# Substitutions in a nanobody facing a bacterial TUDOR domain

Target, the Hypervirulence associated protein TUDOR domain-containing protein from Bacteria: MKDFSTNTEVRWNWGEGHATGYIREKFTDRVVRDIDGTEVVRDADEENPAYLVEQDDGQEVLKSASELEKAET

Starting nanobody (VHH): QVQLVESGGGLVQAGGSLRLSCGASGTDFILNRMGWYRQASGKQRELVASITRGGTPNYADSVKGRFTISRDNAKNTVYLQMNSLKPEDTAVYYCKANYYTAYGGDPYWGQGTQVTVSS

Predicted structure:
């Protein structure tokens, strides 16, 4: 079970690279968030929580714990 | 699959102007936030400007007043008008776009276009 504290830098894969951001909020049940005009949904529970992650330009993304890794070396 | 292609880079004298374009293909949907980053040789990639799907811009302090970001949602194209260019603006400029569905989304990146500003 992955668990990240607030403000932990995390990474996830996309395309041929990866993205990073900072943990801002944790959810342990279904969450719905409007992100730049798109309604995004994550099913979450205590074993696989969802996180709101903020990138360096202020862009928010909603990711499940299973999609994330801690960004430290 | 979404692909982003930048154009408009080149060599320009200090004080000059360039206009960058970035067009998206591989989707019929309007992309979410789009923007521009740059990476100078030996430095980390940095945000230059971004613009929400609704047209709200955001600028790095170093380019405010000199650069203007805009977008054409019918074409999924983002533009960067760069005025009053300085040698410090020399970098590879990368287009970034987000594409979100109800189940999330990820950023897409272009291959980059070189901008070189000579003194």
């Amino acid at each position: 079970m992955k668990d990240f504290s607030t403000n932990t830098e995390v990474r996830w894969n996309w395309g041929e690279g990866h993205a990073t951001g900072y943990i801002r909020e944790k959810f342990t049940d279904r969450v719905v968030r409007d992100i730049d005009g798109t309604e995004v949904v994550r099913d979450a529970d205590e074993e696989n929580p969802a996180y709101l992650v903020e990138q360096d330009d202020g862009q928010e993304v909603l990711k499940s714990a299973s999609e994330l890794e801690k960004a430290e070396t | 699959q979404v692909q982003l292609v930048e154009s408009g880079g080149g060599l320009v004298q200090a004080g000059g102007s360039l206009r960058l374009s970035c067009g998206a293909s591989g989707t019929d949907f309007i992309l979410n936030r789009m923007g521009w980053y740059r990476q100078a040789s030996g430095k980390q990639r940095e945000l230059v400007a971004s613009i929400t799907r609704g047209g709200t811009p955001n600028y790095a302090d170093s380019v405010k007043g000199r650069f203007t970001i805009s977008r054409d949602n019918a074409k999924n194209t983002v533009y960067l008008q760069m005025n009053s260019l300085k040698p410090e603006d020399t970098a590879v400029y990368y287009c970034k776009a987000n594409y979100y569905t109800a189940y999330g989304g990820d950023p897409y990146w272009g291959q980059g276009t070189q901008v070189t500003v000579s003194s």

Structures and binding outcomes alike are computed here: the labels derive from the interfaces of predicted complexes, and nothing has been measured.

## The CDR2 tip and CDR1

The first design carries R53K/D106E, one substitution in CDR2 and one in CDR3 (numbering runs sequentially along each chain). The starting binder, which is the first baseline, has no dependable predicted placement on the target, so no contacts can be assigned to R53 or D106. The predicted effect of R53K/D106E is neutral: it seems not to matter for binding, and the baseline stays as it was. The variant's placement is equally uncertain. Both substitutions preserve charge, which may be why little changes.

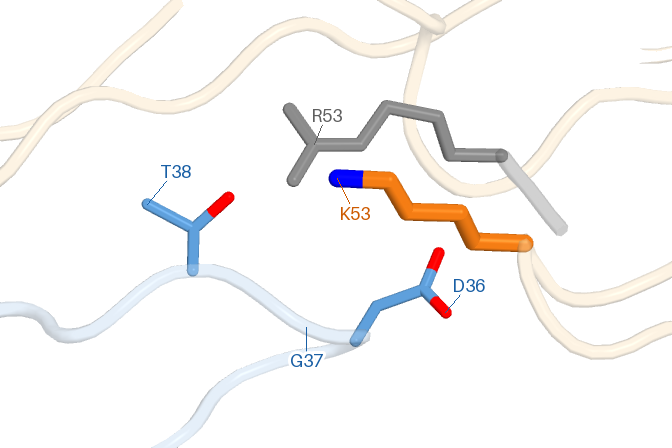
Binder substitution R53K, with the old side chain in gray, the new one in orange and target residues D36, G37 and T38 in blue. Here and below, any dashes link polar atoms that lie close in one sampled model; the text counts only contacts that most of the models share.

The next design changes two neighbours in CDR1, N32R/R33T. Neither original residue has a contact that can be read with confidence. With N32R/R33T in place, binding to the target is predicted to be weaker than for the baseline, which is kept. The new R32 and T33 cannot be placed reliably either. The pair moves the positive charge one position along the loop, but without a trustworthy pose the contacts cannot explain the loss.

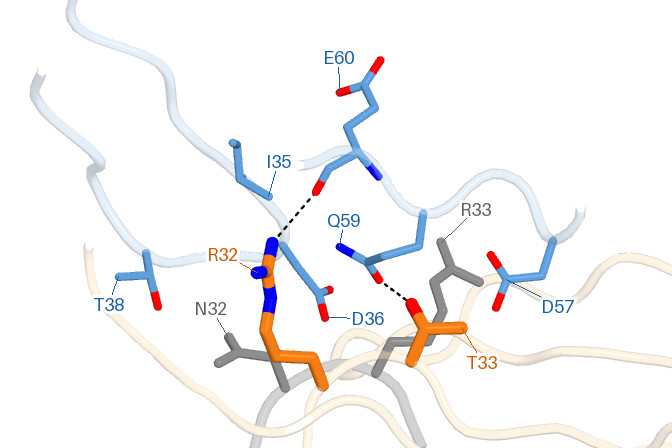
Binder substitutions N32R and R33T, with target residues I35, D36, T38, D57, Q59 and E60.

## The CDR3 loop

Y103W/G104M places two larger side chains in the middle of CDR3. What Y103 and G104 touch in the baseline is unresolved. If the binder undergoes Y103W/G104M, its complex with the target is expected to form about as readily as before, so neither substitution is carried forward. W103 and M104 also lack a settled position. Y103W keeps an aromatic ring, but the structures do not show whether that accounts for the neutral result.

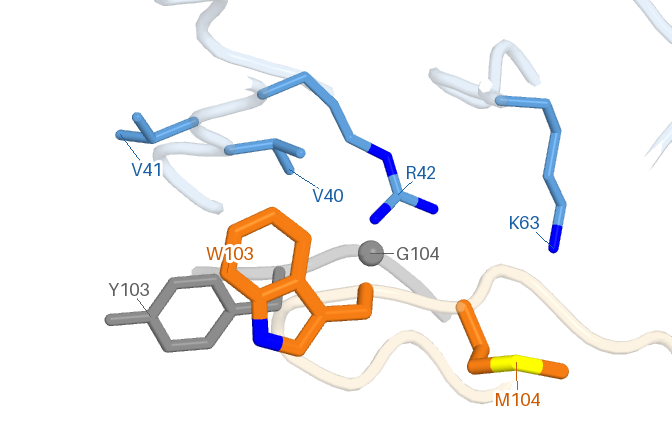
Binder substitutions Y103W and G104M, with target residues V40, V41, R42 and K63.

A broader design, R53T/Y100H/T101N/G105E, alters CDR2 once and CDR3 three times. The baseline still offers no reliable contacts for any of the four original residues. Benchmarked against the baseline, the variant is predicted to rank lower for binding, and the baseline stands. The replacements have no clear placement. R53T removes a positive charge and G105E adds a negative one, a shift that may suit this acid-rich target poorly, though the four effects cannot be separated.

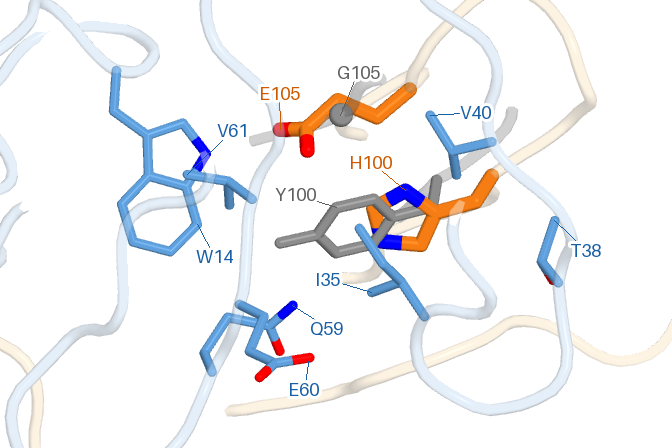
Binder substitutions Y100H and G105E, with target residues W14, I35, T38, V40, Q59, E60 and V61.

N98R/G104T affects the beginning and middle of CDR3. Neither N98 nor G104 has an assignable partner on the target. The N98R/G104T form of the binder is predicted to grip the target less tightly than the baseline, which remains in use. No firm contacts emerge for R98 or T104. Arginine is much bulkier than asparagine and may fit less well at 98, but that is only a possibility.

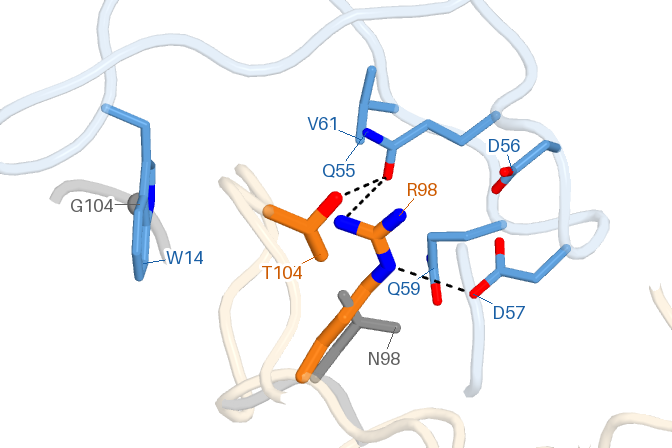
Binder substitutions N98R and G104T, with the old binder laid onto the new pose and target residues W14, Q55, D56, D57, Q59 and V61.

K96L/T101Y/P107W/Y108L spans nearly the whole loop. As before, the roles of the four original residues at the interface are unknown. The prediction for this set is unfavourable: it seems to hurt binding, and none of it is retained. The new side chains have no well-defined position. K96L gives up a positive charge that could be useful against an acidic target, but nothing isolates it from the other three substitutions.

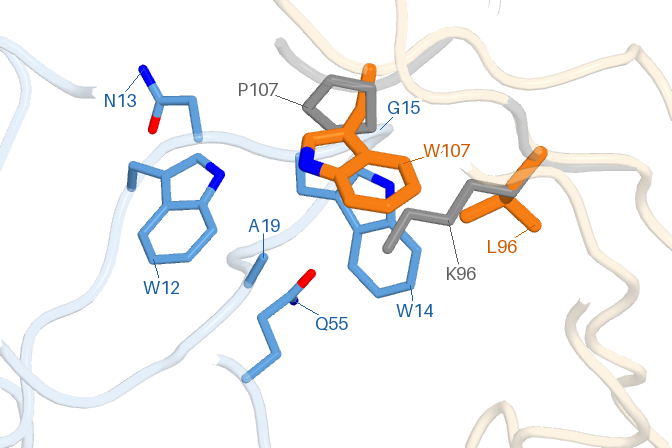
Binder substitutions P107W and K96L, with the old binder laid onto the new pose and target residues W12, N13, W14, G15, A19 and Q55.

Y100F/A102Y returns to the centre of CDR3. The contacts of Y100 and A102 are unresolved in the baseline. With Y100F/A102Y in place, predicted binding is stronger than for the baseline, and both substitutions are carried forward. A confident pose now appears. F100 packs against the target's I35, T38, V40, Q59 and V61, while Y102 hydrogen-bonds to R30, rests against V41 and pairs with it backbone to backbone. Phenylalanine lacks tyrosine's hydroxyl, which may suit the largely nonpolar patch, but the two changes arrive together and share the gain.

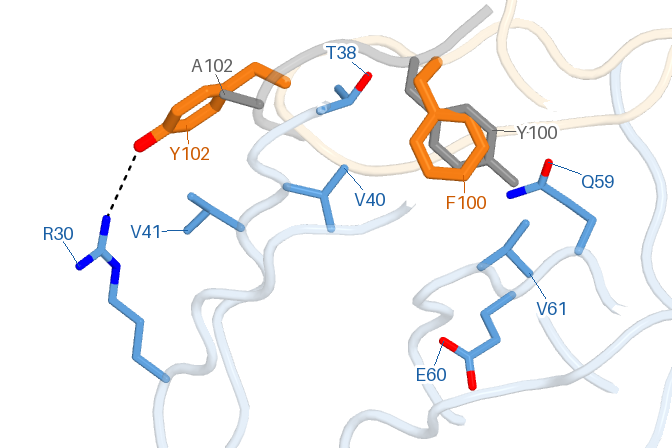
Binder substitutions Y100F and A102Y, with target residues R30, T38, V40, V41, Q59, E60 and V61.

## CDR1 and CDR3 together

R33F/Y102F/G105E/D106K starts from that new baseline. There, the binder's R33 reaches the target's D36, D57, G58 and Q59, and Y102 has the contacts just described. The backbone of G105 hydrogen-bonds to K63, while D106 forms a salt bridge with K63, hydrogen-bonds to W12 and packs on W14. If the binder undergoes these four substitutions, its complex is predicted to form far less readily, and the baseline is kept. The confident placement disappears. D106K sets a positive charge where the target's K63 had an acidic partner, a likely contributor among several.

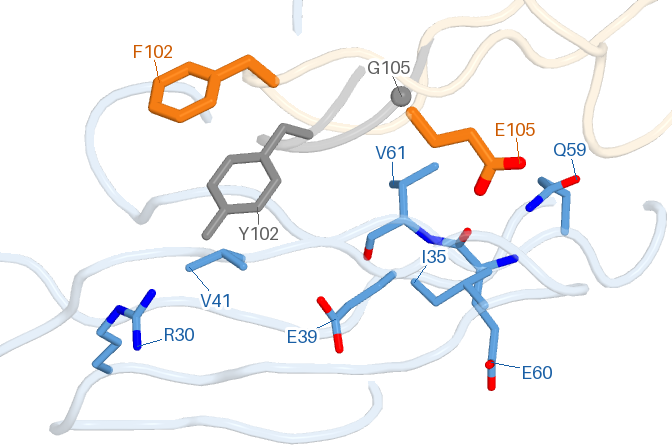
Binder substitutions Y102F and G105E, with the variant laid onto the earlier design's pose and target residues R30, I35, E39, V41, Q59, E60 and V61.

## The CDR2 edge and the end of CDR3

N58R/G105W/P107A combines one substitution at the edge of CDR2 with two late in CDR3. In the baseline N58 has no lasting contact, G105 offers its backbone hydrogen bond to K63, and P107 packs on W14 and A19. Benchmarked against the baseline, this variant is predicted to rank higher for binding, and all three substitutions are carried forward. R58 forms a salt bridge with E54 and packs on D57. W105 covers W12, W14, A19, Q55 and V61, while A107 keeps only W14. A broad aromatic side chain and a positive charge plausibly match these surroundings, though the gain belongs to the set.

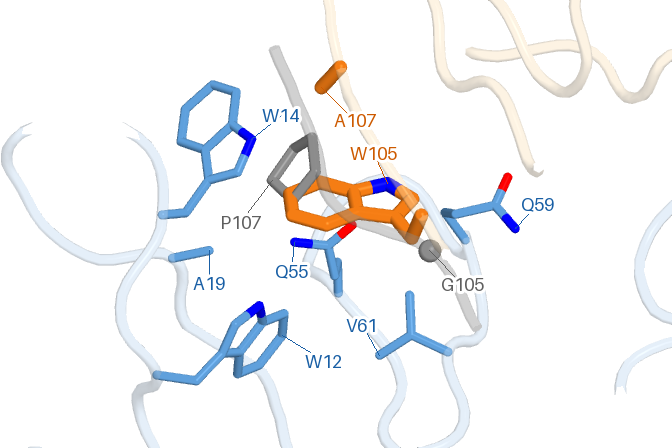
Binder substitutions G105W and P107A, with target residues W12, W14, A19, Q55, Q59 and V61.

## The centre of CDR3 and its neighbours

L31F/T52S/F100L/Y103D touches all three CDRs. In the baseline L31 has no steady partner, T52 only grazes the target's D36, F100 packs on I35, T38, V40, Q59 and V61, and Y103 skims R42. The L31F/T52S/F100L/Y103D form is predicted to grip the target far more tightly, and it becomes the baseline. F31 still lacks a steady contact and S52 still only grazes D36. L100 packs on just I35, T38 and V40, while the backbone of D103 hydrogen-bonds to R42. An acidic side chain near R42 may help, but the contacts do not explain so large a gain.

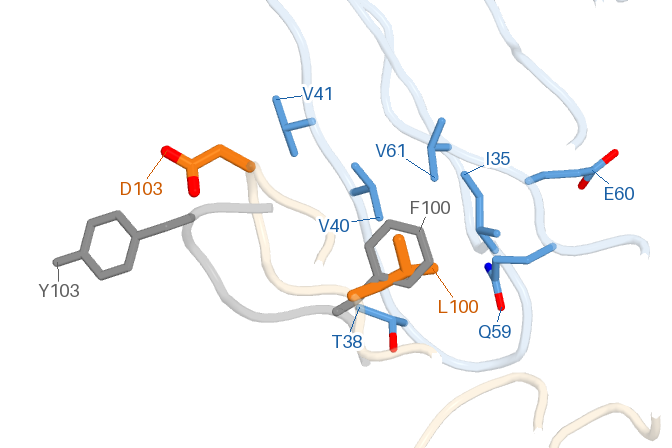
Binder substitutions F100L and Y103D, with target residues I35, T38, V40, V41, Q59, E60 and V61.

S52T/N98G/Y102D restores the earlier threonine at 52 and changes two CDR3 residues. S52 brushes D36, N98 hydrogen-bonds to D57 and packs on Q59, and Y102 pairs with V41 backbone to backbone. This combination is predicted to hurt binding badly, so the baseline is unchanged. T52 touches D36 as lightly as before, G98 has no steady contact, and the backbone of D102 now bonds to R42 in place of D103's. Glycine has no side chain with which to replace asparagine's contacts, a probable part of the loss.

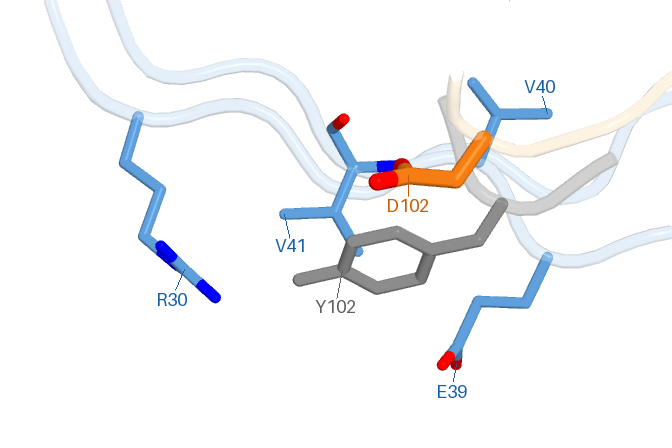
Binder substitution Y102D, with target residues R30, E39, V40 and V41.

R58N/L100Y reverts two positions to their starting residues. In the baseline R58 holds a salt bridge with E54, and L100 packs on I35, T38 and V40. With R58N/L100Y in place, predicted binding is far weaker than for the baseline, which is retained. N58 merely skims D57. Y100 keeps the leucine's partners and adds V61, together with hydrogen bonds to T38 and L62, yet the backbone bonds of Y102 and D103 are lost. Uncharged asparagine cannot replace the salt bridge, which may matter more than the contacts tyrosine adds.

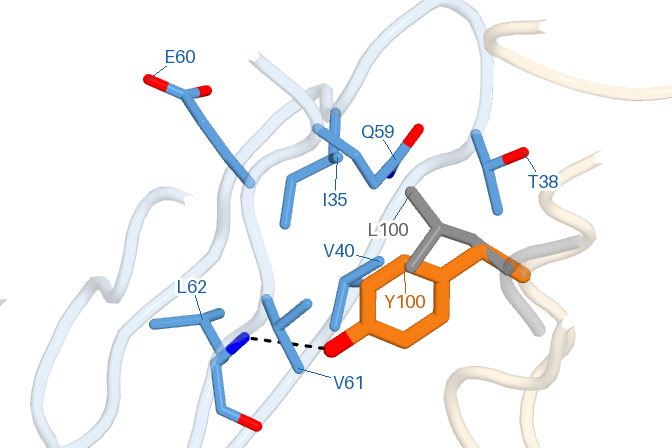
Binder substitution L100Y, with target residues I35, T38, V40, Q59, E60, V61 and L62.

R53N/L100I again pairs CDR2 with the centre of CDR3. R53 hydrogen-bonds to D36 through its backbone and to T38 through its side chain, and L100 makes the packing contacts already described. If the binder undergoes R53N/L100I, its complex is expected to form far less readily, and the baseline holds. N53 keeps the backbone bond but loses T38. I100 packs on T38 and Q59, no longer on I35 or V40, and its backbone bonds to T38. Isoleucine has a different shape despite its similar size, which may explain the altered packing.

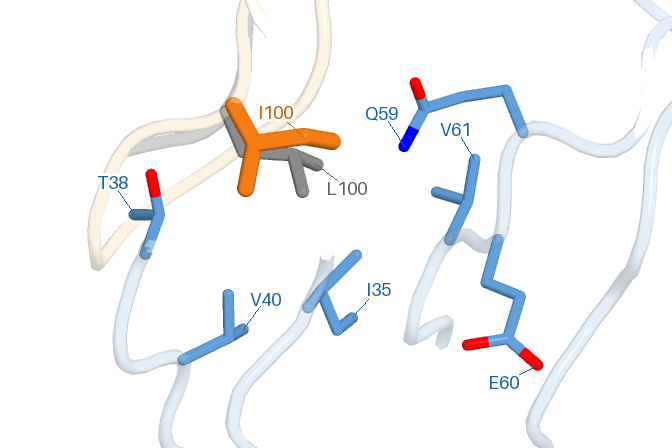
Binder substitution L100I, with target residues I35, T38, V40, Q59, E60 and V61.

## The CDR2 floor, CDR1 and the CDR3 flank

S50K/S52R/W105S swaps two small CDR2 residues for long basic ones and removes a CDR3 tryptophan. S50 packs on D57 and hydrogen-bonds to its backbone, S52 grazes D36, and W105 packs on W12, W14, A19, Q55 and V61 while hydrogen-bonding to Q55. Benchmarked against the baseline, this variant is predicted to rank far lower, so nothing is carried forward. Its placement is no longer reliable. Serine is too small to cover the surface that tryptophan covers, a likely factor, but the CDR2 changes may contribute as well.

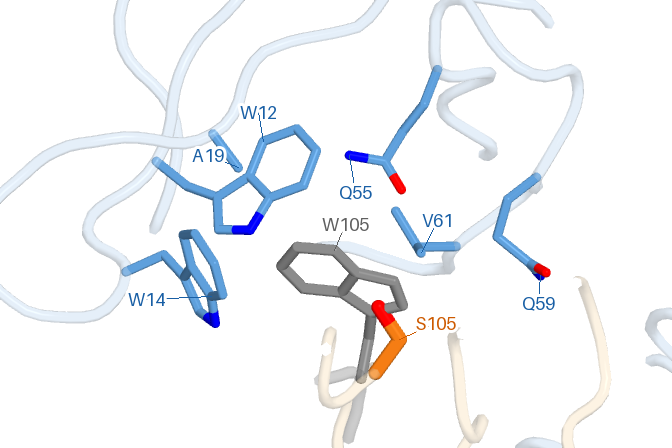
Binder substitution W105S, with the variant laid onto the earlier design's pose and target residues W12, W14, A19, Q55, Q59 and V61.

R33Q/L100I/Y102A/D103E alters one CDR1 position and three in CDR3. R33 hydrogen-bonds through its backbone to D36 and Q59 and packs on D57, G58 and Q59. L100 packs on I35, T38 and V40, and the backbones of Y102 and D103 bond to V41 and R42. This form of the binder is predicted to grip the target far less tightly, leaving the baseline in place. No trustworthy contacts remain. Glutamine lacks arginine's positive charge, which probably suits the nearby acidic residues, though the other three changes are equally open to blame.

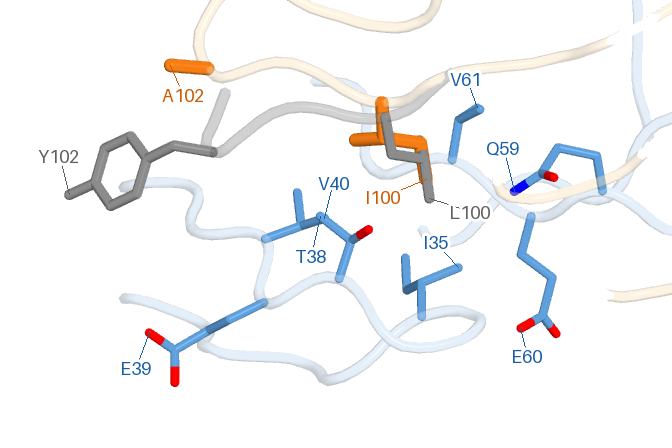
Binder substitutions L100I and Y102A, with the variant laid onto the earlier design's pose and target residues I35, T38, E39, V40, Q59, E60 and V61.

N32S/S52Q/T101D/A107E spreads over all three CDRs. N32 packs on D36 and hydrogen-bonds to its backbone and to T38. S52 grazes D36, T101 skims T38, E39 and V40, and A107 packs on W14. The predicted effect is strongly unfavourable for binding, and the baseline is kept. S32 bonds to D36 and Q59, Q52 packs on D36, D101 touches the same residues as T101, and E107 stays on W14 with an added backbone bond. D101 brings a negative charge close to E39, a possible penalty, but the largely preserved contacts do not account for the size of the drop.

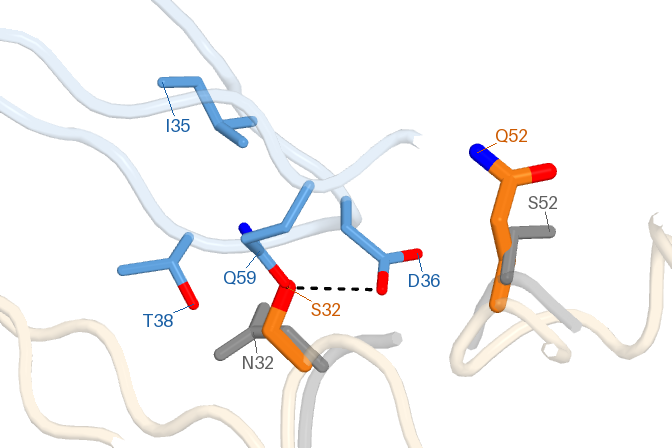
Binder substitutions N32S and S52Q, with target residues I35, D36, T38 and Q59.

S50D/R58I/D103N changes two CDR2 residues and one in CDR3. In the baseline S50 sits against D57, R58 forms its salt bridge with E54, and the backbone of D103 bonds to R42. With S50D/R58I/D103N in place, binding is predicted to be far weaker than for the baseline. The confident pose is lost. Isoleucine carries no charge to pair with E54, and D50 would bring an acid towards D57; either could contribute.

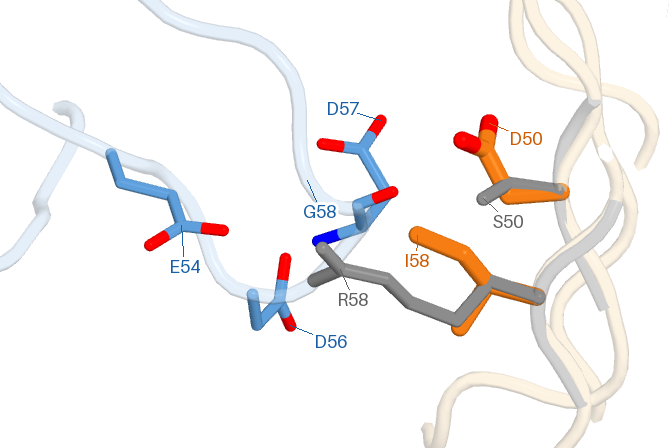
Binder substitutions R58I and S50D, with the variant laid onto the earlier design's pose and target residues E54, D56, D57 and G58.

## The whole interface

The best design overall is the one formed by L31F/T52S/F100L/Y103D. Relative to the start it carries L31F/T52S/N58R/Y100L/A102Y/Y103D/G105W/P107A, and it is predicted to bind far better, with a confident interface.

Final nanobody: QVQLVESGGGLVQAGGSLRLSCGASGTDFIFNRMGWYRQASGKQRELVASISRGGTPRYADSVKGRFTISRDNAKNTVYLQMNSLKPEDTAVYYCKANYLTYDGWDAYWGQGTQVTVSS

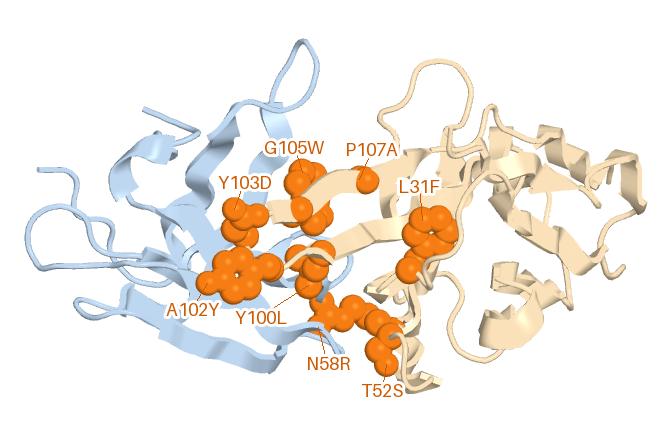
The whole final complex, with the target in pale blue, the binder in pale orange and the side chains that differ from the start as orange spheres.

## What this target wants from a binder

The predictions favor a CDR3 that is nonpolar at its centre and aromatic near its end. Position 100 meets the target's I35, T38 and V40, and leucine belongs to the best design; histidine, tyrosine and isoleucine all appear in weaker sets. Position 105 favors tryptophan over W12, W14, A19 and V61, while glutamate and serine there accompany losses. Small alanine at 107 is compatible with that arrangement.

Around this core, the predictions favor positive charge facing the target's acids: arginine at 58 for E54, arginine at 33 near D36 and D57, and lysine at 96, which forms a salt bridge with D57 in the final design. Arginine at 53 also contacts D36 and T38. Serine at 50 and asparagine at 32 and 98 supply smaller polar contacts, and tyrosine at 102 and aspartate at 103 accompany backbone bonds to V41 and R42.

What to avoid is acid facing D57 or E39, a basic residue at 106 near K63, and loss of the side chains at 58 and 105. Most of these changes were tried in combination, so each preference is a modelled tendency, not an isolated effect.